User: A methionine sits on a helix near the C-terminus of a bacterial acyl-CoA thioester hydrolase. What does a nanobody need to bind the site around it?

Target: MSIKLNKDEYKIFYPMQTRWADNDIYGHVNNVQYYAYFDSAVNRYLIEKGGLNIHDDGIVGFVVESKCQYFSPIAYPQTIHIGLRVLRLGNSSVTYEIGIFVEGETLPSAQGHFVHVFVDKQTNKSTAIPKNIHTALNMIQID

Starting nanobody: QVQLVESGGGLVQPGRSLRLSCAASGYTISRYAVAWYRQAPGKQRELVASITSGGSTDYADSVKGRFTISRDNGKNTVYLQMNSLKPEDTAVYYCNVVFPDYWGQGTQVTVSS

Folding the sequences together gives this model.
């Protein structure tokens, strides 16, 4: 089911400038680059709001599933906005929904999801989401 | 011009209560999550409590059962009721709207005999 989520459906946005190098030979941002946009927005949220310390934390979120649907191309030098929300928040896992919007647009050029499972780096087993991160993720969960 | 203004801090004895307010102007906060953070001297800022636009709340373990976050969208204001205060609750308390990431100036809470 390919329902486009309007900009109003997302809980936070990160602006991002597309780069010359993001375009492929056909003049548009390569589809692989969209996952880099997703990853950047998710990790920025975890660091800035969740207090994730990438150098000191023994628990890390691993992407176990990703999906991107492409509705219209984007290209350098457009400015895009990456919308983020949490669809499901469990004890050890979270499903993010992500939308890519060209500046000034209310319908997405692309949308998708990431699923993180939080893992103890020493044991390599799934573990509870750290409380500070869980609380931050709850702030952007769907109603 | 967007402003978030915290109030209600002060010096109190252990075991007492305070109620912090975060009043927003220039921006309607009802659509977004609001959080209280605190920062004690020499420590990193920590998330204390959050409330979503739908009213769902969450708390740090250190304050759960003692602190209650609430919102009054009609007054464009978020509150933090702090009961059974302890010396370790001493910090500057900050209000934050998750998007577009506005912060207040902070209000000092000091819990001391």
């Amino acid at each position: 089911m390919s329902i486009k989520l309007n900009k109003d459906e997302y809980k936070i946005f990160y602006p991002m400038q597309t780069r010359w190098a993001d375009n492929d030979i056909y003049g548009h941002v390569n589809n692989v680059q969209y996952y880099a946009y997703f990853d950047s927005a998710v990790n920025r949220y975890l660091i800035e709001k969740g207090g994730l310390n990438i150098h000191d934390d023994g628990i890390v979120g691993f992407v176990v599933e990703s999906k991107c649907q492409y509705f219209s191309p984007i290209a350098y030098p457009q400015t895009i906005h990456i919308g983020l929300r949490v669809l499901r928040l469990g004890n050890s896992s979270v499903t993010y929904e992500i939308g890519i919007f060209v500046e000034g647009e209310t319908l997405p050029s692309a949308q998708g999801h990431f699923v993180h499972v939080f893992v103890d780096k020493q044991t390599n087993k799934s573990t509870a989401i750290p409380k500070n991160i869980h609380t931050a993720l709850n702030m952007i969960q769907i109603d | 011009q967007v402003q978030l203004v915290e109030s209600g801090g002060g010096l109190v004895q252990p075991g007492r209560s305070l109620r912090l307010s975060c009043a927003a102007s220039g921006y309607t906060i009802s659509r977004y999550a609001v959080a209280w953070y605190r920062q004690a001297p020499g420590k990193q800022r920590e998330l204390v409590a959050s409330i979503t636009s739908g009213g769902s709340t969450d708390y740090a373990d250190s304050v759960k059962g003692r602190f209650t976050i609430s919102r009054d969208n009609g007054k464009n204001t978020v509150y933090l009721q702090m009961n059974s205060l302890k010396p370790e609750d001493t910090a500057v308390y900050y209000c934050n709207v998750v998007f577009p990431d506005y912060w207040g100036q902070g209000t000092q809470v000091t819990v001391s005999s």

Advisor: Every structure and binding effect here is computed, not measured. Numbering runs sequentially along each chain, without an antibody scheme. Each round mutates the parent, the best nanobody so far.

User: Rate tyrosine 59 to tryptophan with aspartate 101 to serine: helps, hurts or neutral?

Advisor: Predicted neutral, so the parent stays. In CDR2, either ring at 59 only grazes target Lys131 and Thr135. In CDR3, Ser101 replaces a salt bridge to target Lys49 with a hydrogen bond, which may be an adequate substitute.

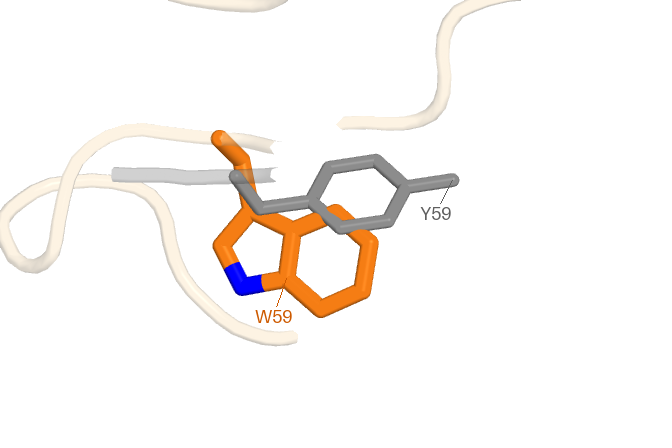
Tyrosine 59 to tryptophan, old side chain gray and new orange, with no target residue (blue elsewhere) near enough to draw. These views use one predicted model apiece and draw its polar contacts as dashes; the text goes by what most predictions agree on, which may be fewer bonds.

User: If we swap in glycine 54 to lysine and serine 56 to arginine, does the binder hold on differently?

Advisor: Yes, it is predicted to hold far better, and becomes the parent. Both CDR2 positions previously just brushed the target. Now Lys54 rests against target Asp143, while Arg56 forms a salt bridge with it and hydrogen bonds to target Asn138 and the backbones of Asn138 and Gln141. Long, positive side chains plausibly suit this acidic chain end.

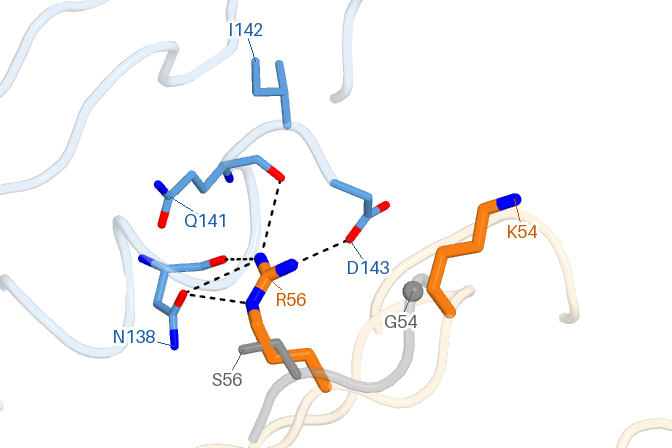
Glycine 54 to lysine and serine 56 to arginine, beside target Asn138, Gln141 and Asp143.

User: Briefly, what is the expected effect of arginine 31 to lysine with arginine 56 to serine?

Advisor: Binding is expected to diminish. Position 31 in CDR1 gives up only a faint touch on target Asp8. Ser56 loses the arginine's hydrogen bonds and salt bridge, the likelier cause. The parent stays.

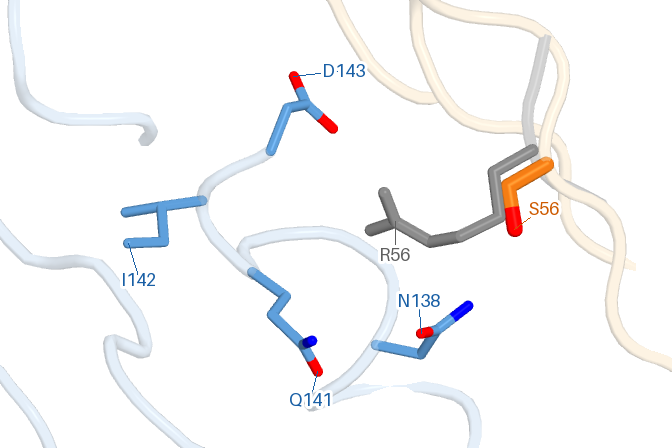
Arginine 56 to serine, beside target Asn138, Gln141 and Asp143.

User: True or false: lysine 54 to arginine with valine 98 to tryptophan changes binding.

Advisor: True, predicted binding weakens, so neither is kept. Arg54 still leans on target Asp143. In CDR3, Trp98 turns glancing contacts into hydrogen bonds with target Tyr45 and Lys49 and packing against Lys49, Ala136 and Met139. But binder Leu47 leaves target Thr135 and Ala136, and binder Arg56 loses target Gln141, suggesting the bulky ring displaces the nanobody.

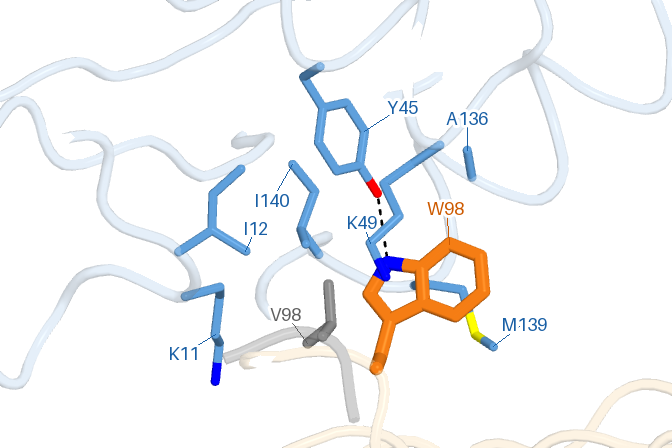
Valine 98 to tryptophan, beside target Tyr45, Lys49, Ala136 and Met139.

User: Does valine 98 to tyrosine with phenylalanine 99 to leucine do anything to binding?

Advisor: Yes, it weakens modelled binding, and the parent stands. Unlike valine, Tyr98 nestles among target Ile12, Tyr45, Lys49, Met139 and Ile140, hydrogen bonding to Tyr45. Leu99 keeps the phenylalanine's target partners, Ile12 and Phe13, and adds Lys11. These richer contacts do not explain the loss.

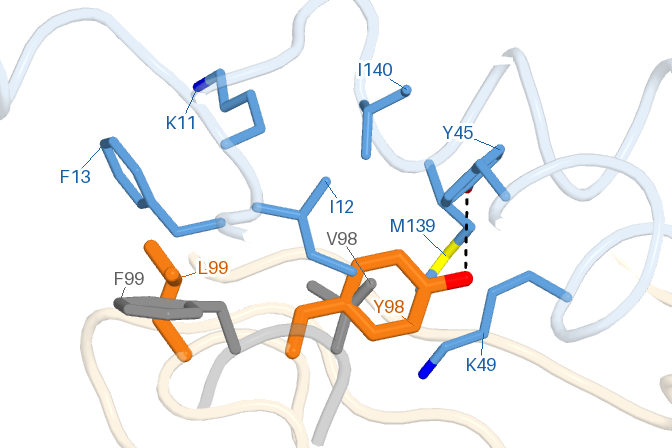
Valine 98 to tyrosine and phenylalanine 99 to leucine, beside target Ile12, Phe13 and Tyr45.

User: Does threonine 57 to glutamine with aspartate 58 to histidine help, hurt or neither?

Advisor: It is predicted to hurt and is dropped. In CDR2, Gln57 loses a light touch on target Asn138. His58 still meets target Thr135 and Asn138 but lacks the aspartate's salt bridge to Lys131. Binder Asp61 takes over that bridge, so the cause is unclear.

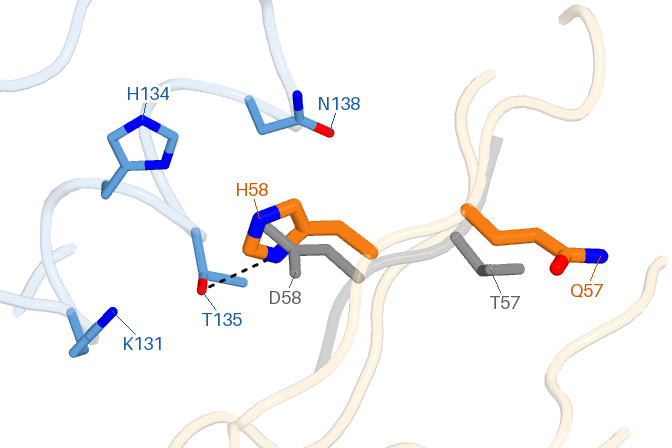
Threonine 57 to glutamine and aspartate 58 to histidine, beside target Lys131, Thr135 and Asn138.

User: With lysine 54 to arginine and arginine 56 to lysine, is the hold any different?

Advisor: Yes, the computed hold loosens, so the parent remains. Arg54 stays against target Asp143, but Lys56 only skims target Asn138 and Gln141. New contacts from binder Ser50 and Thr52 apparently cannot compensate. Positive charge seems insufficient at 56 without arginine's broad, hydrogen-donating tip.

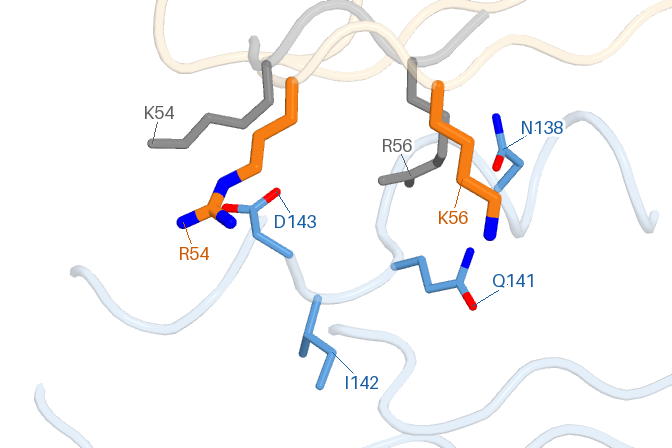
Lysine 54 to arginine and arginine 56 to lysine, beside target Asn138, Gln141 and Asp143.

User: What should I expect from aspartate 58 to tyrosine with tyrosine 59 to leucine?

Advisor: Weaker predicted binding, so neither carries forward. Tyr58 keeps packing against target Thr135 but loses the aspartate's bonds to Lys131 and Asn138, while Leu59 drifts out of contact. Binder Leu47 also loses target Ala136. These losses may outweigh new salt bridges elsewhere.

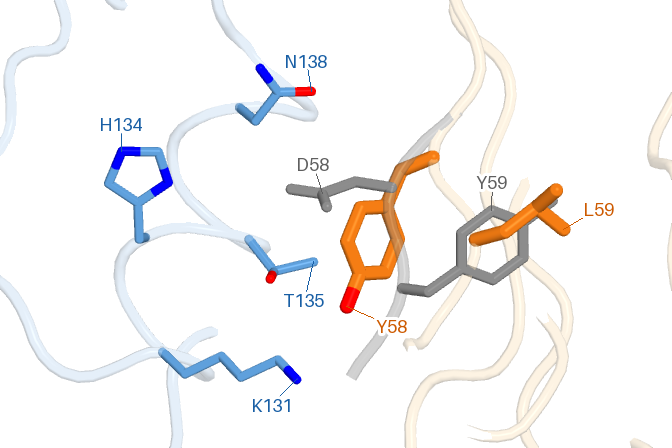
Aspartate 58 to tyrosine and tyrosine 59 to leucine, beside target Lys131, Thr135 and Asn138.

User: True or false: lysine 54 to asparagine with tyrosine 59 to histidine changes binding.

Advisor: False, it is predicted to bind about as well, and the parent stays. Asn54 still lies against target Asp143, and position 59 remains peripheral. Binder Arg56 loses its salt bridge but, along with Thr52, gains packing on target Asn138, perhaps an even trade.

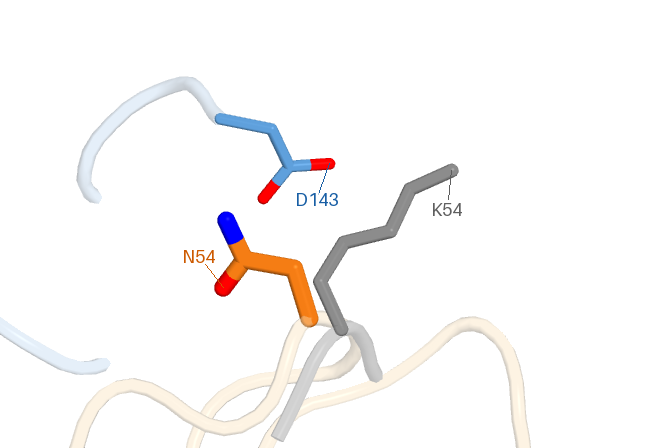
Lysine 54 to asparagine, beside target Asp143.

User: Does arginine 56 to glutamine with phenylalanine 99 to valine affect binding at all?

Advisor: Yes, predicted binding falls sharply, and both are discarded. Gln56 merely grazes target Asn138, losing the arginine's bonds. The smaller Val99 meets target Lys11 instead of Ile12 and Phe13. A polar anchor and a hydrophobic one seem to go together.

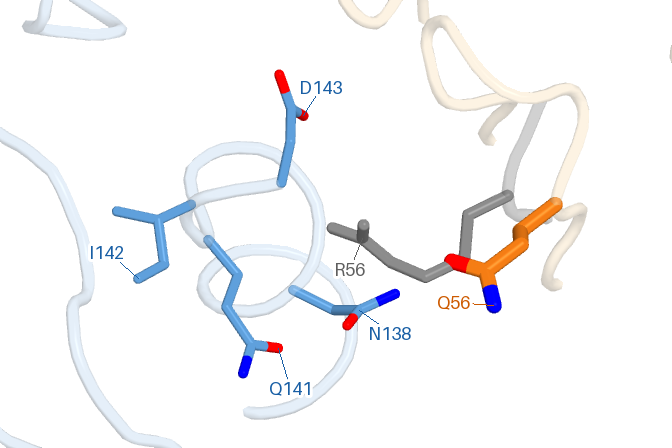
Arginine 56 to glutamine, beside target Asn138, Gln141 and Asp143.

User: Rate arginine 56 to glutamine with aspartate 101 to tryptophan: helps, hurts or neutral?

Advisor: Predicted to hurt badly, so the parent stands. The variant cannot be placed reliably, leaving its contacts unknown. It removes the side chains that formed salt bridges with target Asp143 and Lys49, a plausible cause.

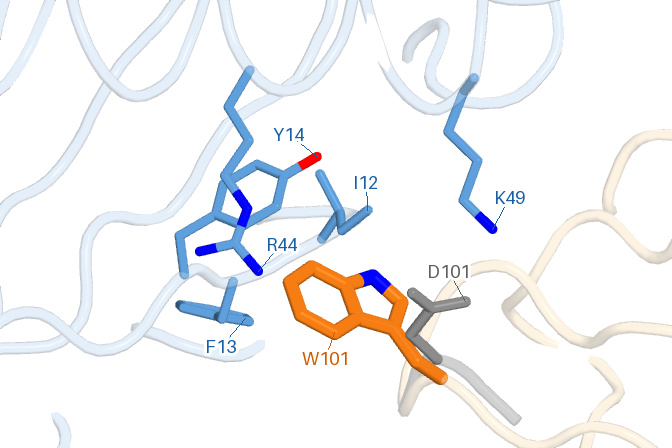
Aspartate 101 to tryptophan, beside target Ile12, Phe13 and Lys49.

User: If we swap in tyrosine 59 to phenylalanine and asparagine 96 to lysine, does the hold change?

Advisor: Yes, the predicted hold is far weaker, and the pair is dropped. No dependable bound structure emerges. In the parent, Tyr59 is peripheral, while Asn96 in CDR3 hydrogen bonds to target Lys49, so a lysine at 96 may meet charge repulsion.

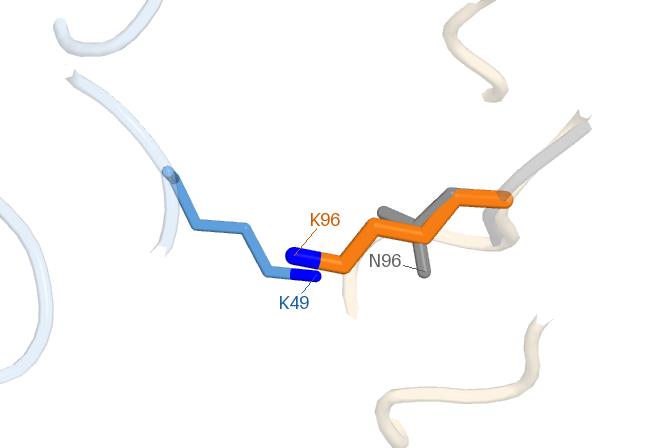
Asparagine 96 to lysine, laid onto the parent's pose beside target Lys49.

User: In short, what is expected of arginine 56 to leucine with tyrosine 59 to asparagine?

Advisor: Binding is expected to diminish, so the parent stays. Leu56 keeps to target Asn138, through packing and a backbone hydrogen bond, but loses Gln141 and Asp143. Asn59 remains marginal, so the nonpolar side chain at 56 is the likelier problem.

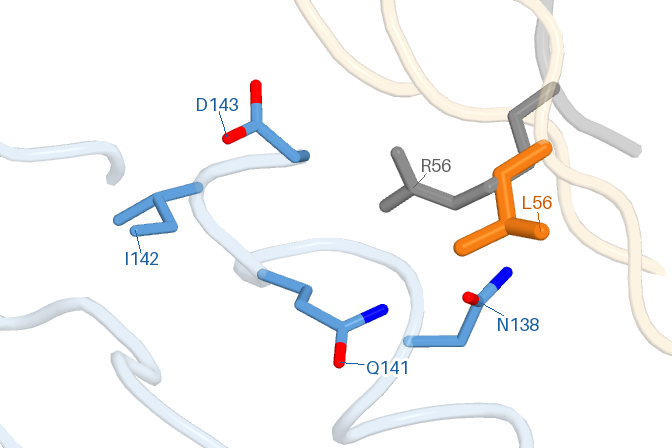
Arginine 56 to leucine, beside target Asn138, Gln141 and Asp143.

User: True or false: alanine 33 to leucine with phenylalanine 99 to tyrosine changes binding.

Advisor: True, it is predicted to bind better, and becomes the parent. Leu33 in CDR1 meets target Met139 as alanine did, perhaps covering more of that nonpolar side chain. Tyr99 keeps a ring against target Ile12 and Phe13. In the binder's framework, Gln44 reaches target Gly51, and Asp61 replaces Asp58 opposite target Lys131. Either mutation could be responsible.

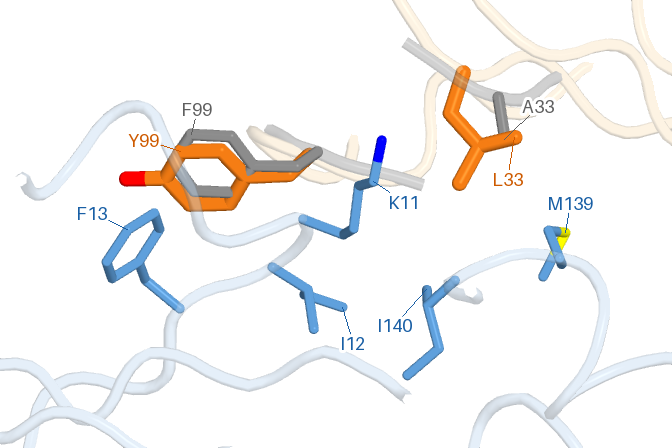
Alanine 33 to leucine and phenylalanine 99 to tyrosine, beside target Ile12, Phe13 and Met139.

User: Does arginine 56 to lysine with tyrosine 99 to histidine do anything?

Advisor: Yes, it greatly weakens predicted binding, and neither is kept. There is no trustworthy pose to inspect. Lys56 bonded poorly in an earlier round, and the smaller, more polar histidine may suit target Ile12 and Phe13 less well.

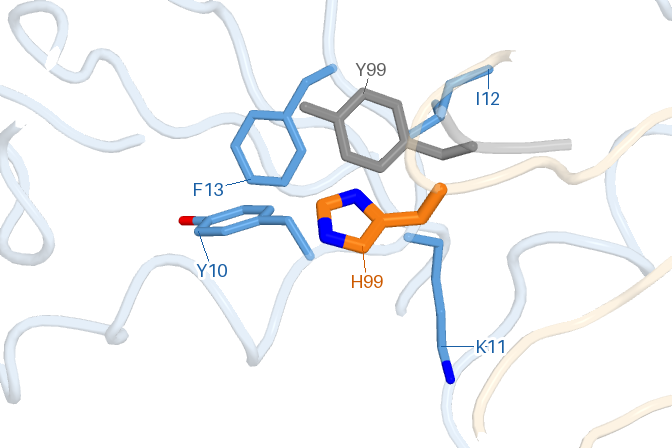
Tyrosine 99 to histidine, beside target Tyr10, Lys11, Ile12 and Phe13.

User: Rate arginine 31 to lysine with threonine 52 to serine: helps, hurts or neutral?

Advisor: Predicted to help, so both are kept. Neither residue at 31 makes steady contact. In CDR2, Ser52 hydrogen bonds to target Asp143, which threonine only brushed, making it the likelier contributor. Binder Arg56 trades its salt bridge for a hydrogen bond to the backbone of target Ile142.

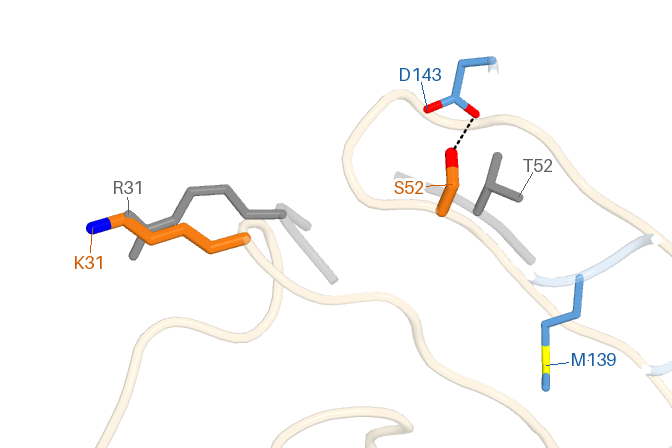
Arginine 31 to lysine and threonine 52 to serine, with target Met139 and Asp143.

User: Which design is best overall, and what does this target want?

Advisor: That latest parent, carrying Lys31, Leu33, Ser52, Lys54, Arg56 and Tyr99. It is predicted to bind far better than the start, with a confidently modelled interface.

Final nanobody: QVQLVESGGGLVQPGRSLRLSCAASGYTISKYLVAWYRQAPGKQRELVASISSKGRTDYADSVKGRFTISRDNGKNTVYLQMNSLKPEDTAVYYCNVVYPDYWGQGTQVTVSS

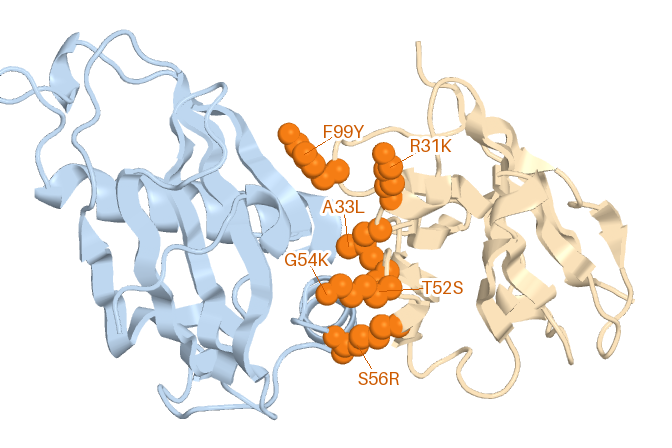
The final complex, target pale blue and binder pale orange, with mutated side chains as orange spheres.

Mutations came in pairs, so individual roles are inferred. The predictions most consistently favor arginine at binder position 56, hydrogen bonding to the backbone of the target's tail. Nearby, they favor a small hydroxyl at 52 and lysine, or perhaps asparagine, at 54, both facing target Asp143.

They also favor covering target Met139 with binder Leu33, Leu47 and Val98, and placing phenylalanine or tyrosine at 99 against target Ile12 and Phe13. Binder Tyr37, Asn96 and Asp101 supply polar partners for target Lys49, though serine appears tolerable at 101, and binder Asp61 pairs with target Lys131.

The predictions argue against replacing binder Arg56, even with lysine, and against aromatic rings at 58 or 98, smaller side chains at 99, and lysine at 96.